# A minibinder on the surface of yeast sulfiredoxin

The binder covered a hydrophobic patch on Saccharomyces cerevisiae sulfiredoxin, formed by strands, loops and a helix near the C-terminus and bordered by charged side chains. All structures and effects on binding described here came from computational prediction, not laboratory testing.

Target sequence: MSLQSNSVKPTEIPLSEIRRPLAPVLDPQKIDAMVATMKGIPTASKTCSLEQAEAAASAGELPPVDVLGVRVKGQTLYYAFGGCHRLQAYDRRARETQNAAFPVRCRVLPATPRQIRMYLGSSLDIE

Starting binder, 63 residues: GPEAASRRFLVALVRFFDRQDRRYRRARSRRGRRRTLRRLRRVLRYVASVDDPAVAAEALEAN

The binder's first helix laid Leu10, Leu13, Val14 and Phe17 across the patch around target Leu68 and Phe81, while its second ran from target Met118 to Leu22. Each round applied two swaps to the parent sequence, the best design at that point.

## The rim of the site

Round 1 made Arg45Gln/Ser49Asp in helix 2. Arg45 had no steady contact, and Ser49 grazed target Val25 and Cys84. Predicted binding improved, and both swaps were kept. Gln45 lightly touched target Leu22 and Val25, Asp49 brushed target His85, and binder Asp51 moved its salt bridge from target Lys30 to Arg86. A more negative binder surface may have suited this basic edge.

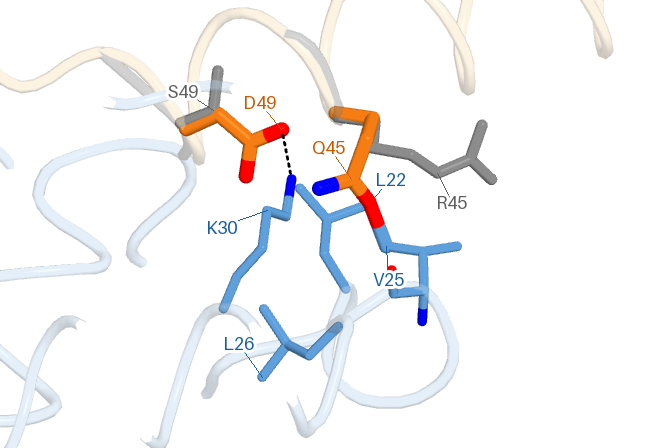
Arg45Gln/Ser49Asp is shown with the binders superposed, old side chains gray, new ones orange, and target Leu22, Val25, Leu26 and Lys30 blue. Only one of the repeated predictions is pictured each time, with dashes for its possible hydrogen bonds; the text counts only contacts that most of the models share.

Round 2 tried Arg7Leu/Asp21Glu. Arg7 had skimmed target Ser7 and Val8, and Asp21 had formed salt bridges with target Arg114 and Arg117. The variant was predicted to bind more tightly and became the parent sequence. Leu7 only brushed target Val8, while Glu21 rested against target Met118. Glutamate's extra reach may have helped, but neither swap was tested alone.

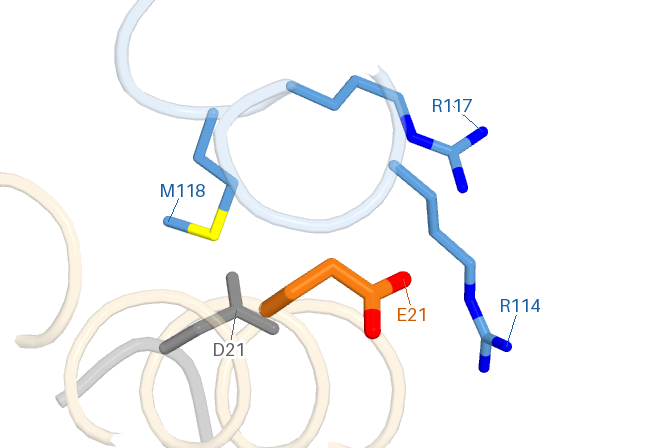
Asp21Glu is shown with target Arg114, Arg117 and Met118.

Round 3 introduced Glu3Ala/Leu40Met. Glu3 had grazed target Arg107, and Leu40 had sat against target Met118 and Tyr119. For modelled binding the pair was slightly beneficial, and it was carried forward. Both positions kept their partners, while binder Glu21 left target Met118. The contacts did not explain the small gain.

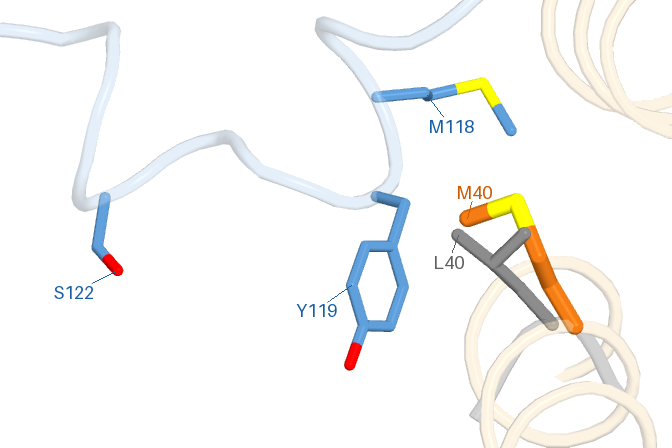
Leu40Met is shown with target Met118, Tyr119 and Ser122.

## The polar contacts and central patch

Round 4 made Ser6Asn/Val11Asn. Ser6 had hydrogen-bonded to target Asp66 and Arg107, and Val11 had just reached target Leu109. Carrying these swaps, the binder was severely impaired in predicted binding, so the parent sequence stayed. No reliable pose emerged. Asparagine may have fitted poorly where the smaller serine bridged two charged residues.

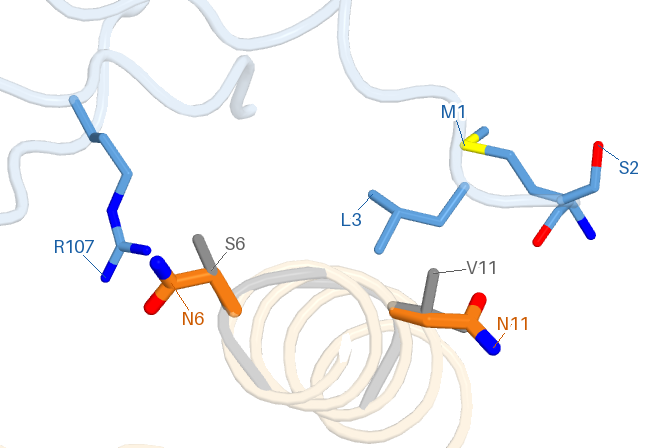
Ser6Asn/Val11Asn is overlaid near target Met1, Ser2, Leu3 and Arg107.

Round 5 tested Gln45Val/Asp51His. In the parent sequence, Gln45 hydrogen-bonded to the backbone of target Ala23. Asp51 bonded to the backbone of target Gly83, Cys84 and His85 and paired with Arg86. Expected affinity worsened greatly, and the swaps were dropped. The binder could not be placed with confidence. Backbone amides beside an arginine make a natural site for a carboxylate, which histidine probably could not replace, and valine's side chain cannot hydrogen-bond.

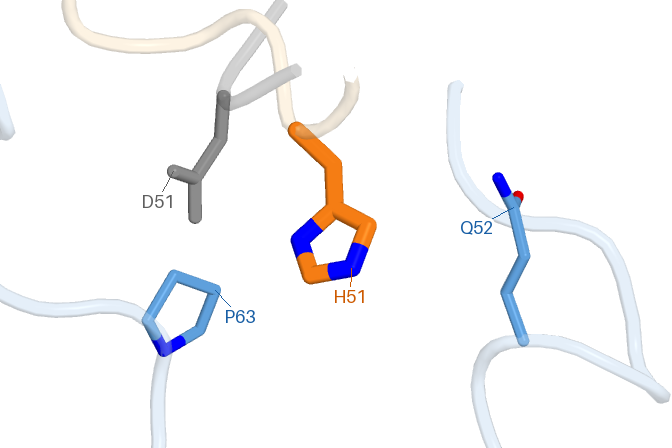
Asp51His is overlaid near target Gln52 and Pro63.

Round 6 brought Asp49Glu/Val50Thr. Asp49 had bonded to the backbone of target Val25, whereas Val50 had no regular partner. The prediction was for weaker binding, and neither swap was kept. Glu49 preserved the bond and added contact with target Pro24, while Thr50 stayed unengaged. Farther away, binder Ser6 lost its bond to target Arg107, so the longer acid may have nudged the binder's seating.

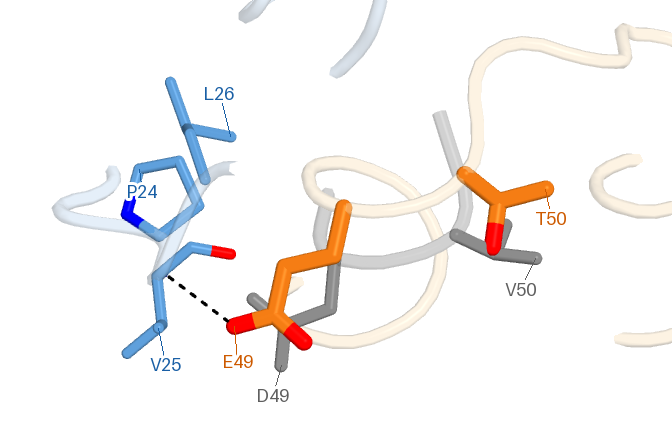
Asp49Glu/Val50Thr is shown with target Pro24, Val25 and Leu26.

Round 7 combined Ser6Asn/Phe9His, changing the serine that bridged target Asp66 and Arg107 and the ring that lay against Asp66. The variant was expected to bind far less tightly and was discarded. In a shifted pose, Asn6 bonded to target Arg107 and His9 to both charged residues, but binder Leu10 left target Asp66, Val67 and Arg107. The new hydrogen bonds apparently did not repay the lost packing.

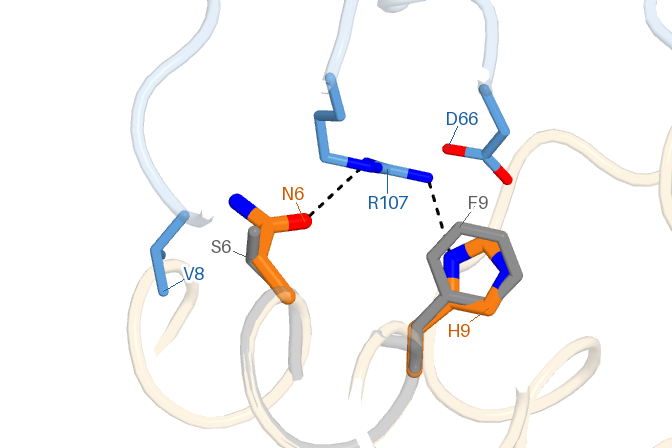
Ser6Asn/Phe9His is overlaid near target Val8, Asp66 and Arg107.

Round 8 made Phe17Asn/Leu44Ile. Phe17 had nestled among target Leu68, Phe81, Gln115, Ile116 and Tyr119, and Leu44 had met target Phe81 and Tyr119. For predicted binding the pair was very harmful, and it was rejected. No dependable pose remained. A small amide probably could not fill the ring's largely hydrophobic site, though isoleucine's different branching may also have mattered.

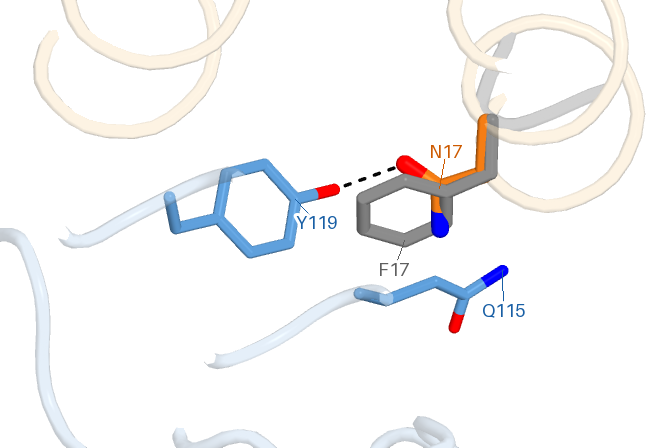
Phe17Asn is overlaid near target Gln115 and Tyr119.

Round 9 tried Ala3Asp/Leu13Trp. Ala3 had grazed target Arg107, and Leu13 had covered target Leu68 and Phe81. With these swaps, the binder was about unchanged in computed binding, and the parent sequence stood. Asp3 bonded to target Ser5, while Trp13 kept leucine's partners and reached target Leu109 and Pro110, bonding to the latter's backbone. The pose shifted and binder Ser6 lost its hydrogen bonds, so gains and losses may have cancelled.

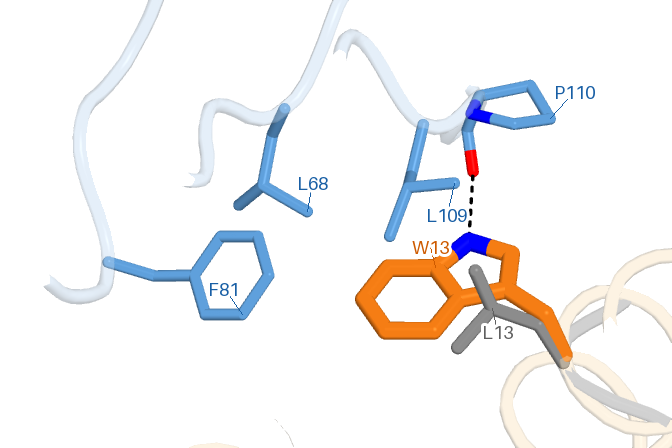
Leu13Trp is overlaid near target Leu68, Phe81, Leu109 and Pro110.

## The flanks of helix 1

Round 10 tested Leu7Arg/Asp49Glu. Leu7 by then lacked a steady partner, and Asp49 held the backbone of target Val25. Modelled affinity worsened, and the pair was set aside. Arg7 leaned on target Val8, but Glu49 only skimmed target Val25, and binder Gln45 lost its backbone bond. A second decline with Glu49 cast suspicion on the longer acid without isolating it.

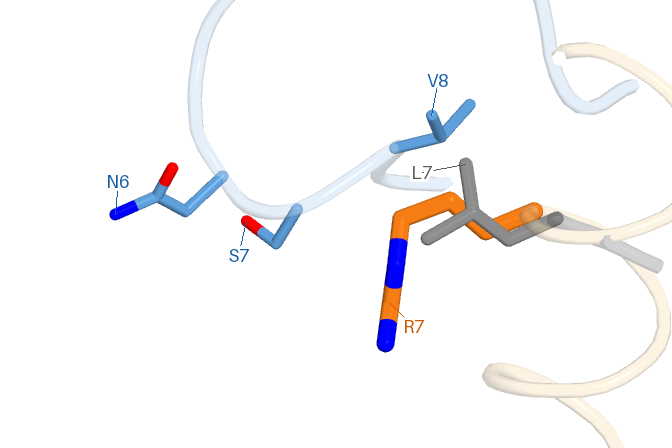
Leu7Arg is shown with target Asn6, Ser7 and Val8.

Round 11 introduced Ala3Thr/Gln20Val, whose old side chains had lightly touched target Arg107 and Met118, respectively. The prediction was for essentially unchanged binding, so the parent sequence remained. Both new residues packed more fully against those partners, while binder Leu10 left target Arg107 and binder Phe17 left target Leu68. Peripheral gains seemingly offset central losses.

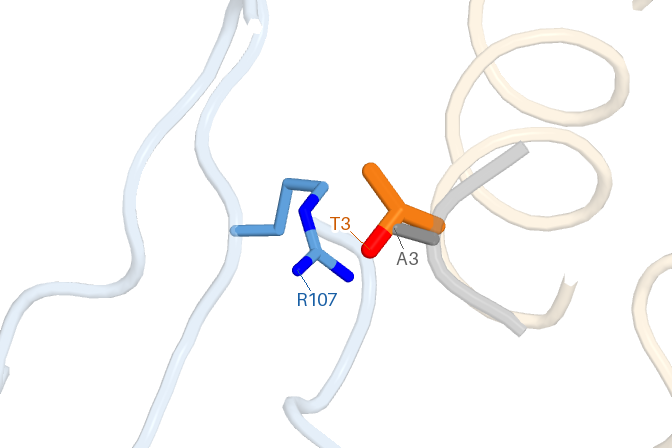
Ala3Thr is shown with target Arg107.

Round 12 made Gln20Ser/Val55Ile. Gln20 had brushed target Met118, and Val55, in helix 3, had no lasting contact. The variant was expected to bind about as well as the parent sequence and was not adopted. Ser20 still only grazed the methionine and Ile55 remained unengaged, suggesting that neither position contributed much.

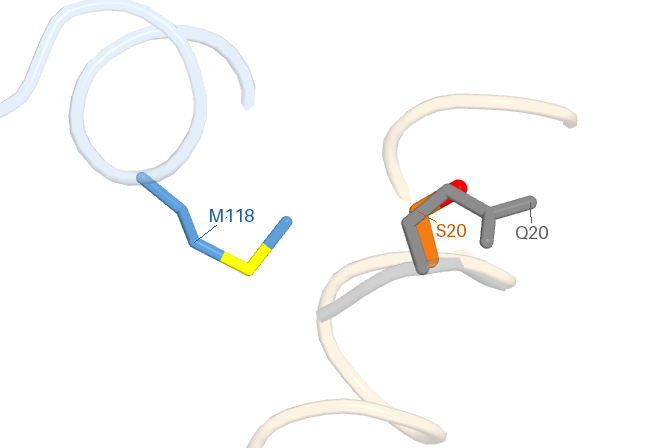
Gln20Ser is shown with target Met118.

## Helix 2 and its surroundings

Round 13 tried Gln20Trp/Ala48Phe. Gln20 had skirted target Met118, and Ala48 had sat against target Leu22. The effect on computed binding was very harmful, and the swaps were dropped. The binder had no trustworthy placement. Position 20 had tolerated smaller residues, but either large ring could have crowded the interface, particularly where only a methyl group had sat.

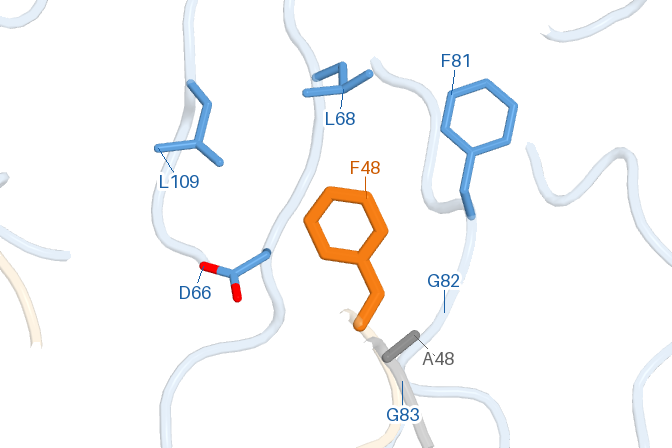
Ala48Phe is overlaid near target Asp66, Leu68, Phe81, Gly82, Gly83 and Leu109.

Round 14 combined Leu37Phe/Gln45His. Leu37 had rested on target Met118, and Gln45 had bonded to target Ala23. Carrying both, the binder was greatly impaired in predicted binding and was rejected. Phe37 moved to target Tyr119. His45 kept the backbone bond and met target Leu22, which binder Ala48 no longer touched. The rigid rings may have disturbed how helix 2 lay.

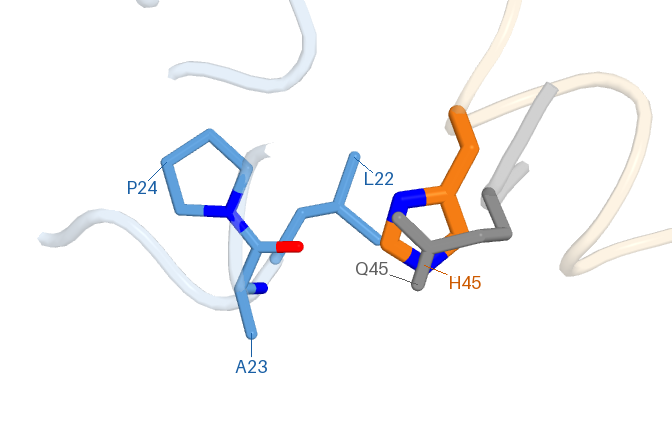
Gln45His is shown with target Leu22, Ala23 and Pro24.

Round 15 tested Phe9Arg/Met40Gln. Phe9 had lain against target Asp66, and Met40 against target Met118 and Tyr119. Expected affinity fell steeply, leaving the parent sequence in place. No convincing pose formed, although arginine could in principle pair with aspartate. Losing nonpolar surface on both helices was a plausible cause.

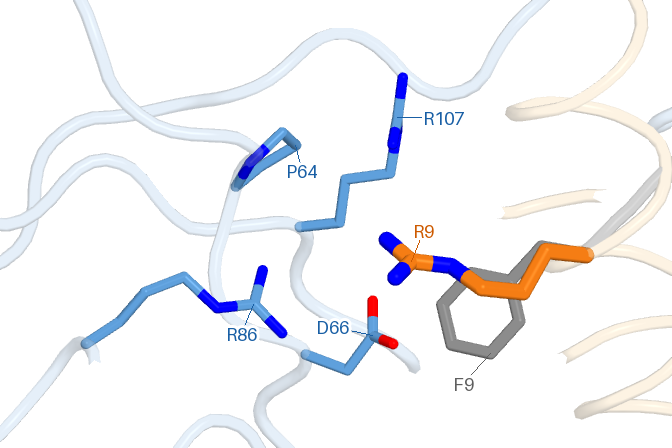
Phe9Arg is overlaid near target Pro64, Asp66, Arg86 and Arg107.

Round 16 made Leu7Thr/Met40Phe, replacing a leucine without steady contacts and the methionine beside target Met118 and Tyr119. The prediction was for much weaker binding, and neither swap was kept. Thr7 bonded to target Ser7 and Phe40 retained methionine's partners, but binder Leu10, Phe17 and Leu44 lost target Arg107, Leu68 and Phe81, respectively. The ring may have propped the binder up where leucine and methionine had fitted.

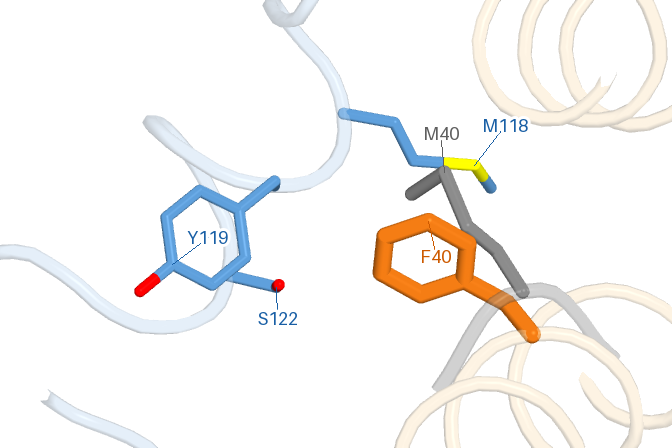
Met40Phe is shown with target Met118, Tyr119 and Ser122.

Round 17 brought Gln20Ser/Asp49Asn. Gln20 had grazed target Met118, and Asp49 had bonded to target Val25. The variant was predicted to bind far less tightly and was discarded. Those local contacts survived, yet binder Ser6 and Asp51 lost bonds to target Arg107 and Gly83, respectively. Since Gln20Ser had been tolerated in round 12, losing the charge at position 49 was the likelier cause.

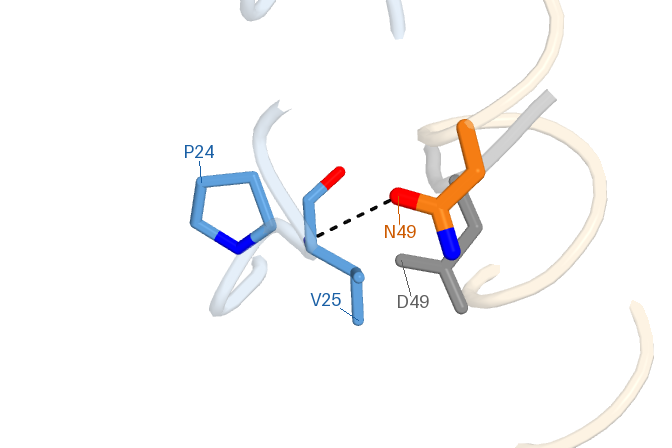
Asp49Asn is shown with target Pro24 and Val25.

## The interface as a whole

The best design came from round 3 and carried Glu3Ala/Arg7Leu/Asp21Glu/Leu40Met/Arg45Gln/Ser49Asp. It was predicted to bind far better than the start, with moderate confidence in its interface.

Final sequence: GPAAASLRFLVALVRFFDRQERRYRRARSRRGRRRTLRRMRRVLQYVADVDDPAVAAEALEAN

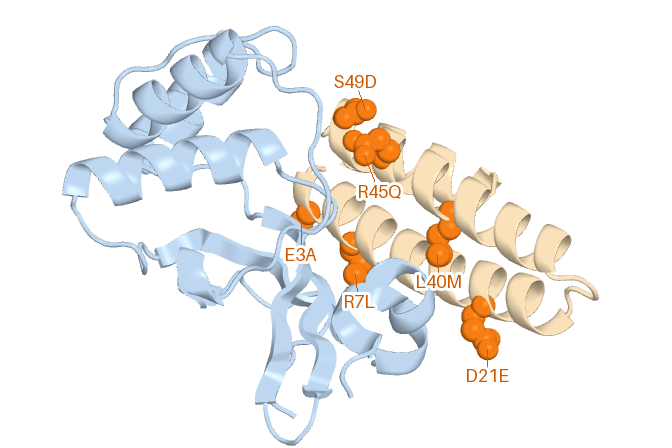
The final complex is shown with the target pale blue, the binder pale orange and side chains changed from the start as orange spheres.

The predictions favored a hydrophobic centre, with binder Leu10, Leu13, Val14, Phe17 and Leu44 spread over target Leu68, Phe81 and Tyr119, and aliphatic side chains at binder positions 37 and 40 against target Met118. At one end, they favored binder Ser6 bridging target Asp66 and Arg107, with binder Phe9 alongside. At the other, they favored binder Gln45, Asp49 and Asp51 bonding to the target backbone, the last also pairing with target Arg86. Binder Glu21 added a salt bridge to target Arg114.

Binder positions 3, 20 and 55 tolerated modest changes, and position 13 accepted tryptophan without net gain. Because swaps came in pairs, individual blame remained tentative, but the predictions disfavored asparagine at binder position 6, polar replacements at 9, 17 or 40, rings at 37, 40, 45 or 48, and giving up the short, charged aspartates at 49 and 51.